Interviewer: A tryptophan stands out in a loop of this site, on the WxL domain-containing protein from Enterococcus faecalis. Our starting point is a 65-residue minibinder.

Target: QIAIRNAADNNYWVNSNIVTVTVKEPFTIKQVPYFDFEDYILVSANKLVANKKENPTIEVETPSIVGKDWQLQVELSPFLDKENSKSILKGVSLFIPKGKLESDLETEEPTQYDCQLEANGKASILMHGTKTKGKGRWKNKLATKGITLSIPPENKTGNYESTLHWTLLDVPG

Starting binder: SEINVALLYDPIMDAVEYGRRNLSVGESAELPAEDPDGNRYLLALRAEADDDGDAVFKIPIQRLN

Structure prediction before any mutation:
Amino acid sequence: QIAIRNAADNNYWVNSNIVTVTVKEPFTIKQVPYFDFEDYILVSANKLVANKKENPTIEVETPSIVGKDWQLQVELSPFLDKENSKSILKGVSLFIPKGKLESDLETEEPTQYDCQLEANGKASILMHGTKTKGKGRWKNKLATKGITLSIPPENKTGNYESTLHWTLLDVPG
Amino acid sequence: SEINVALLYDPIMDAVEYGRRNLSVGESAELPAEDPDGNRYLLALRAEADDDGDAVFKIPIQRLN
Repeated sequence: QIAIRNAADNNYWVNSNIVTVTVKEPFTIKQVPYFDFEDYILVSANKLVANKKENPTIEVETPSIVGKDWQLQVELSPFLDKENSKSILKGVSLFIPKGKLESDLETEEPTQYDCQLEANGKASILMHGTKTKGKGRWKNKLATKGITLSIPPENKTGNYESTLHWTLLDVPG
Repeated sequence: SEINVALLYDPIMDAVEYGRRNLSVGESAELPAEDPDGNRYLLALRAEADDDGDAVFKIPIQRLN
């Protein structure tokens, strides 16, 4: 940021003909997807249910001038029946495969990982940046049908809901 | 010589935006600028980190005419 004044008492002169501007670079999650899965019918084996919500996209902004190490983590809470909060979807896991990375800069891509999430709040790393990789703004366009929920056969058909919690961490190198 | 940076506010902000999009620490760019009177300047934009690790642009300004 810079302070410049243009009135006579407000004219701003620099001693060495050097202007110094401090730049506050964003470090934030701009967009997260949510996923939508249909009800299922109980069967004798695990059932894979694909996401139907179109264009699931993650967007993060990270520093581009002064690179930093960072991680985007995600955790999945228990699935609760919307009509009976004591009814929990058991043994379920969510698979989020790698997506297509896009940037507004010509910088090296962050590392991304396939994530297998149990619905127990244990976080997994989905994206990882370093001081040289993953600088700037990044979109991760996930494949709609590649996102799957694995549901063991012991569970009842119903309307279940869980929460994804996304965390962008500034992790020391 | 003295330079009235108030007259160069818009070019300086444009240079900062250019730097945000194009420069990493240790990189530089030279960008032309004019004030409202048509005087020409060179903005020698340099990306640096301060002691707190924040990005700073140091912009020496050279009058060309």

How do they meet?

Designer: The binder's third strand pairs with the target backbone from N17 to V23, while its first helix covers target V19, V21 and V23. All structures and binding effects here are computed, and only experiments could confirm them. Each mutant is compared with the baseline, the best design so far.

Interviewer: Take N4->S + S24->D + I59->V. Stronger binder, weaker binder or no change?

Designer: Weaker, by prediction, with no reliable placement on the target. Binder N4 has no stable contact, loop residue S24 hydrogen-bonds to target K135, and strand residue I59 pairs with and rests against target V19. Valine may cover V19 less well, but the changes can't be separated.

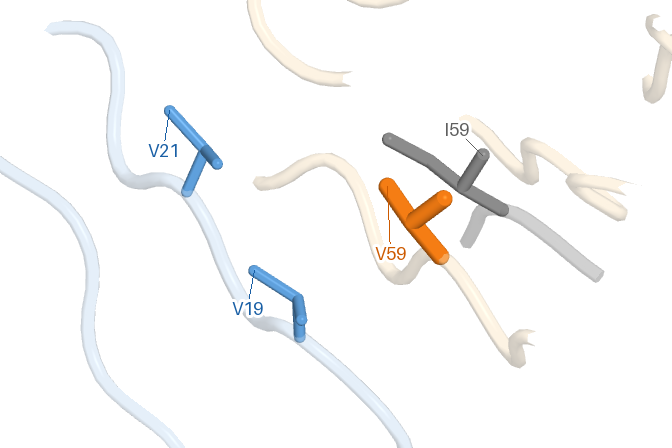
I59->V near target V19 and V21, with the old side chain gray, the new one orange and target residues blue. Dashes in these pictures mark polar contacts in a single prediction; the discussion ignores those that don't recur across predictions.

Interviewer: Does V5->Y + A6->V + G53->I improve the fit?

Designer: No, predicted binding worsens greatly, and no dependable pose emerges. In the baseline, helix residue V5 sits against target V19, A6 has no lasting contact, and strand residue G53 grazes target V66. All three grow, so crowding is plausible.

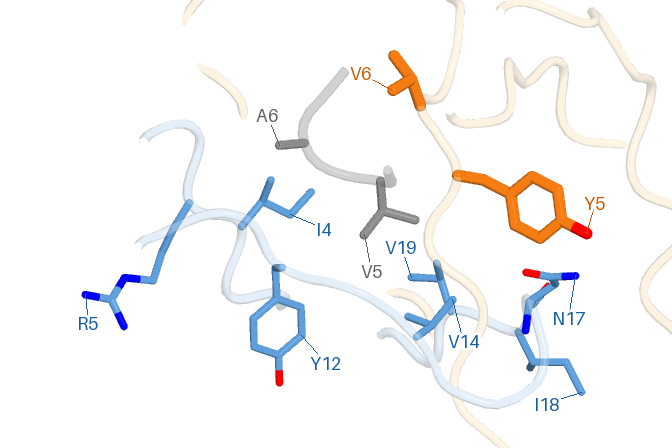
V5->Y + A6->V laid onto the earlier pose, near target Y12, V14 and V19.

Interviewer: What would you expect from V25->A + A47->K?

Designer: Binding is predicted to be much weaker, with the pose uncertain. Binder loop residue V25 makes a backbone hydrogen bond with target I65 and nestles against I65 and V66, while second-strand A47 skims I65. Removing hydrophobic surface and adding charge could both hurt there.

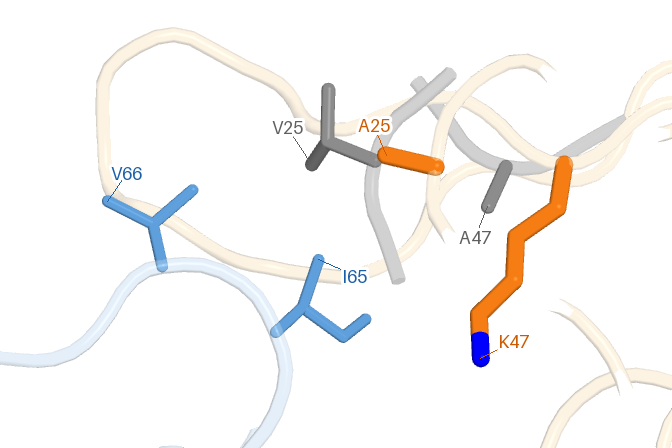
V25->A + A47->K beside target I65 and V66.

Interviewer: Would A6->Y leave binding unaffected?

Designer: Yes, essentially, as modelled. The tyrosine reaches from the helix to target W13, but binder R20 loses its backbone bond to target S64, and binder A55 leaves target E25. Gain and loss may cancel, and the baseline stays.

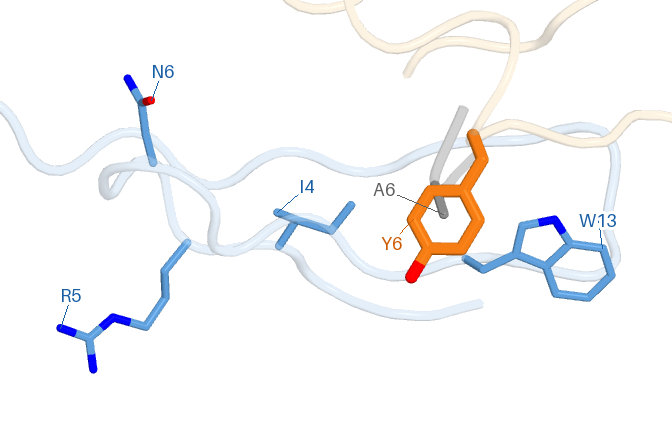
A6->Y with target I4, R5, N6 and W13.

Interviewer: Is A55->D expected to raise affinity?

Designer: No, a large decrease is expected, with no trustworthy pose. Binder A55 pairs with target V23 and lies against target E25 and I65. A carboxylate may be hard to accommodate between an acid and a hydrophobic side chain.

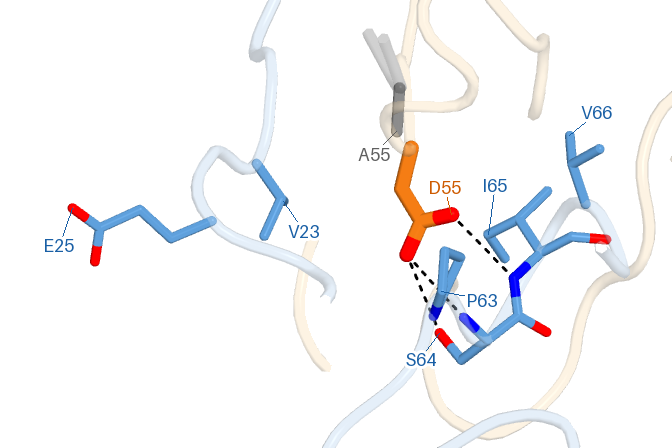
A55->D near target V23, E25 and I65.

Interviewer: Where does I12->V + R20->H fall: stronger, weaker or unchanged?

Designer: Far weaker in the prediction, and its position is unresolved. On the binder helix, I12 covers target V19, while R20 lies against target V23 and bonds through its backbone to S64. Shorter side chains may fall short at either spot.

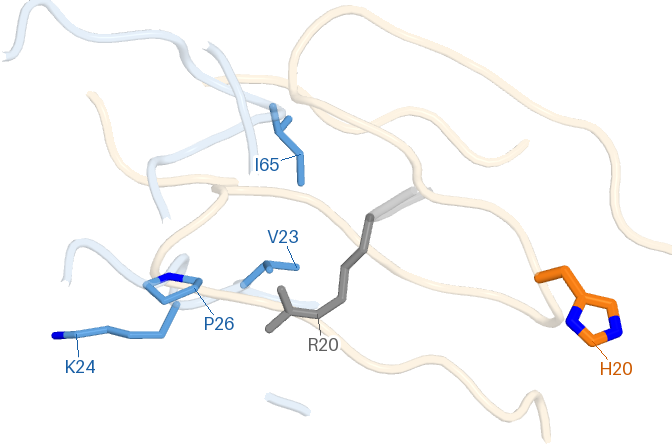
R20->H laid onto the earlier pose, near target V23, K24, P26 and I65.

Interviewer: Is complementarity better with F57->H + R63->Q?

Designer: Yes, predicted binding improves, making this the baseline. The binder's strand slides along the target. F57 pairs with target V21, whereas H57 pairs with V23 and hydrogen-bonds to E25, which phenylalanine's side chain cannot do. Both touch target I65. Binder Q63 brushes target N17, where R63 has no regular partner.

The helix moves too, with binder I12 switching from target V19 to V21, and binder A55 now pairs with target E25. Histidine may favor this alignment, though neither change appears alone.

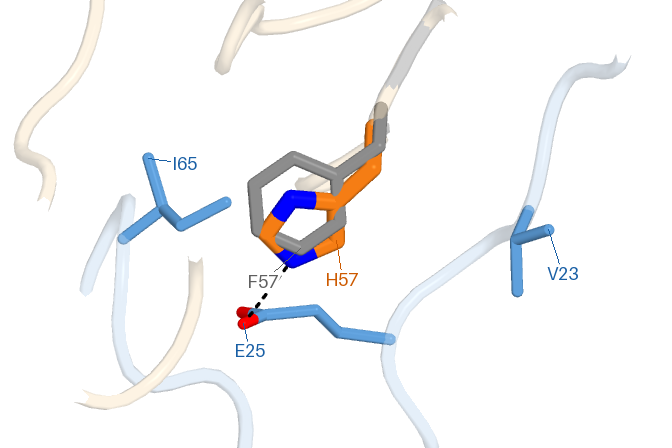
F57->H with the old binder laid onto the new pose, near target V23, E25 and I65.

Interviewer: What might N4->D + A55->D do to binding?

Designer: It is expected to weaken it sharply, leaving no credible pose. Binder N4 has no consistent contact to lose, but A55 lies against target E25, I65 and V66. Repulsion from E25 is one possible cause.

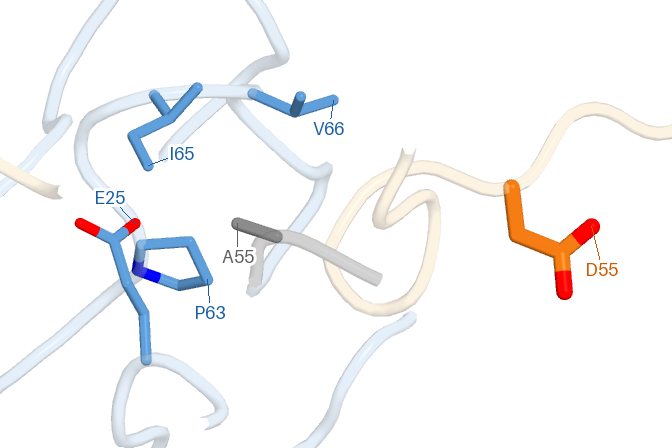
A55->D laid onto the earlier pose, near target E25, P63, I65 and V66.

Interviewer: Is binding indifferent to E2->R + A55->D + H57->F?

Designer: No, computed binding drops steeply and the placement becomes unreliable. Binder E2, in the opening loop, only grazes target N17. The other changes put an acid beside target E25 and remove histidine's hydrogen bond to it, which may compound the cost.

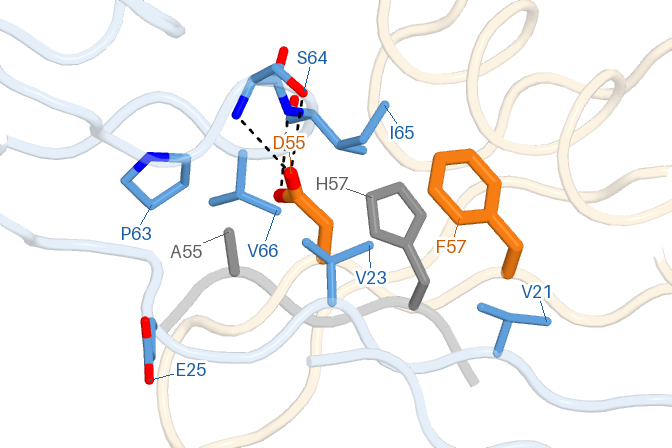
A55->D + H57->F near target V23, E25 and I65.

Interviewer: Should A55->D alone increase affinity on this baseline?

Designer: No, a large fall is expected, again without a settled pose. Even with H57 present, replacing the small alanine against target E25, I65 and V66 is enough to disrupt the modelled interface.

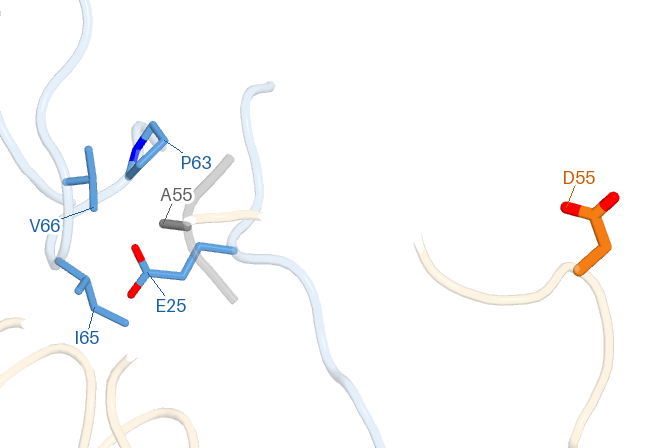
A55->D laid onto the earlier pose, beside target E25, P63, I65 and V66.

Interviewer: How would you classify Q63->H: stronger, weaker or the same?

Designer: Stronger, by prediction, so it joins the baseline. Near the strand's end, Q63 brushes target N17, while H63 has no persistent contact. Binder V25 and A55 also lose their packing against target V66. The contacts don't explain the gain.

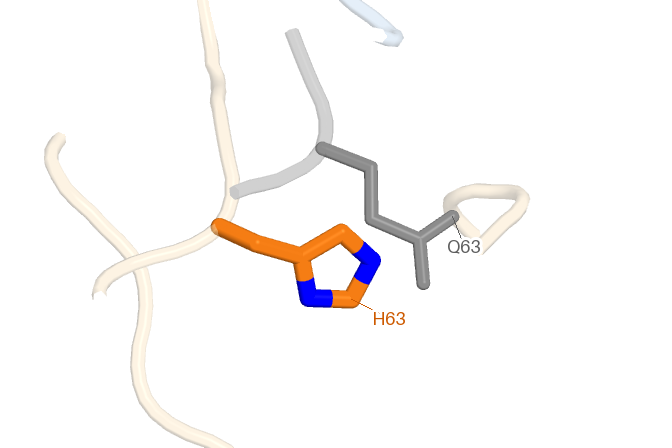
Q63->H, with no target residue close enough to draw.

Interviewer: Does V5->L + R20->Y make a better match to the target?

Designer: Yes, modelled binding improves, and both carry forward. Leucine keeps valine's contacts with target V19 and V21. Binder R20 forms a salt bridge with target D104 but sits near the positive target R137. Y20 instead lies against target E25, P26, S64, G136 and R137, and hydrogen-bonds to the backbone of T62 and R137. A neutral ring with a hydroxyl seems to suit this pocket, although binder R21 now approaches target R137.

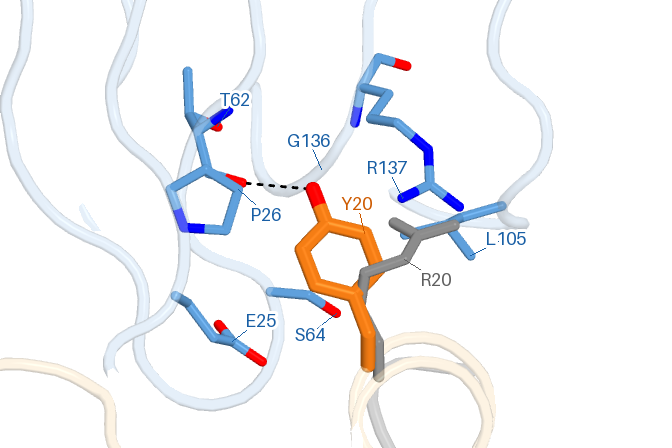
R20->Y among target E25, P26, T62, S64, G136 and R137.

Interviewer: What effect would you anticipate from Y20->R?

Designer: Binding is predicted to weaken. Arginine regains the salt bridge to target D104, but faces target R137 again and loses the ring's broad packing and its bonds to the T62 and R137 backbone. Since L5 stays, this isolates a predicted preference for tyrosine, which the baseline keeps.

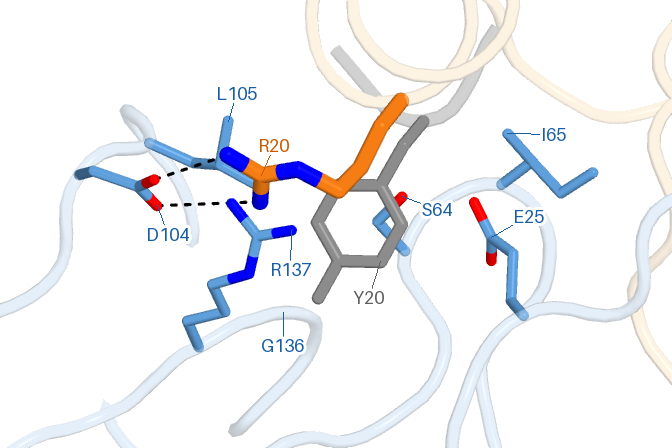
Y20->R near target S64, D104, L105 and R137.

Interviewer: Would S1->T + E48->K + K58->I leave binding as it is?

Designer: No, predicted binding falls a long way, with no convincing pose. Binder S1 hydrogen-bonds to target N17. On the binder's strands, E48 skims target I65 and V66, and K58 skims target V21 and T22. Those light contacts don't identify a cause.

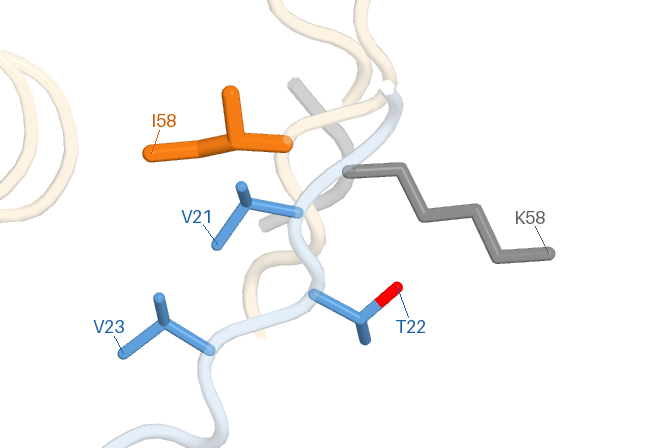
K58->I laid onto the earlier pose, near target V21, T22 and V23.

Interviewer: With L5, Y20 and H63 in place, is A55->D expected to increase affinity?

Designer: No, a large decrease is expected. Alanine pairs with target E25 and touches I65, whereas this mutant adopts a different pose in which D55 has no stable target contact.

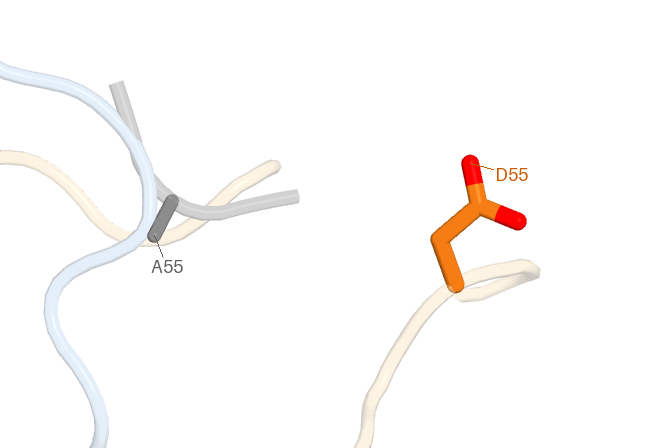
A55->D with the old binder laid onto the new pose, and no target residue close enough to draw.

Interviewer: Is E2->R + A55->D + P60->Q stronger, weaker or unchanged?

Designer: Stronger, by prediction, and it becomes the baseline. Binder R2 lies against target W13 and N15, where E2 has no steady partner, and binder S1 and I3 gain backbone pairing with target S16 and V14. Binder Q60 touches target I18, whereas P60 touches T20.

D55 still pairs with target E25, close to its negative charge, but also hydrogen-bonds to the backbone of target I65, V66 and G67. Backbone NH groups in a loop can cradle a carboxylate. Since A55->D alone is predicted to hurt, its partners may help seat it, but none earns individual credit.

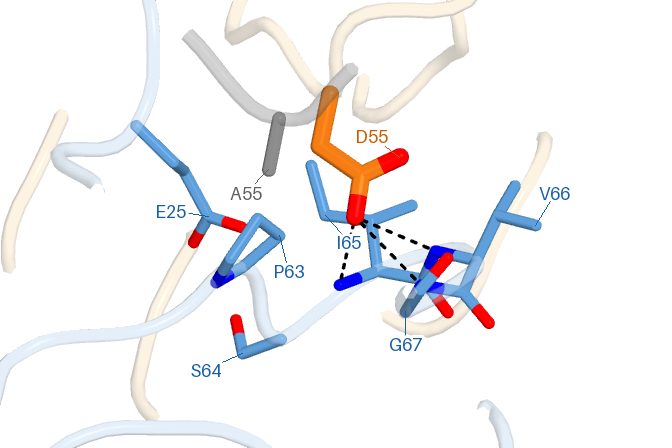
A55->D beside target E25 and the loop from P63 to G67.

Interviewer: Which design is best overall?

Designer: That last mutant, predicted to bind far better than the start, with a confidently modelled interface.

Final binder: SRINLALLYDPIMDAVEYGYRNLSVGESAELPAEDPDGNRYLLALRAEADDDGDDVHKIQIQHLN

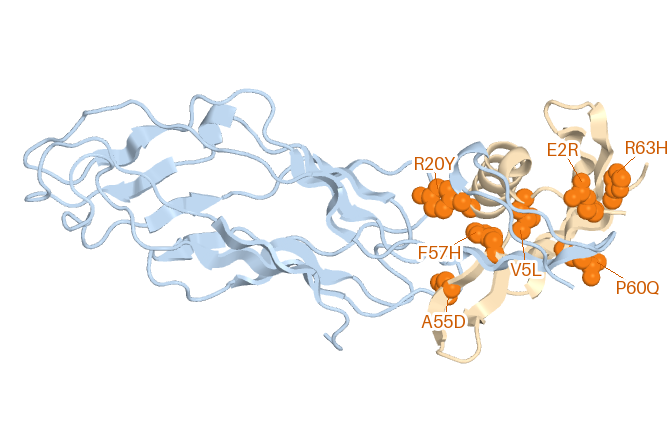
The final complex, with the target pale blue, the binder pale orange and side chains that differ from the start as orange spheres.

Interviewer: What does this target want from a binder?

Designer: The predictions favor extensive backbone pairing: binder 55, 57, 59, 61 and 63 along target E25 to N17, and binder 1, 3 and 5 along target S16 to Y12. They favor hydrophobic cover from binder I3 on target V19, L5 on Y12 and V14, M13 and V16 on V23, and V25 and A47 by I65.

The clearest side-chain preferences are tyrosine over arginine at binder 20, beside target R137, and histidine over glutamine at 63. Histidine at 57, beside target E25, also features in the favored designs, though never isolated.

The predictions argue against aspartate at 55 by itself, as it is favored only with R2 and Q60. More tentatively, avoid trimming binder I12, V25 or I59, or placing lysine beside target I65 and V66, though those changes appear only in combinations.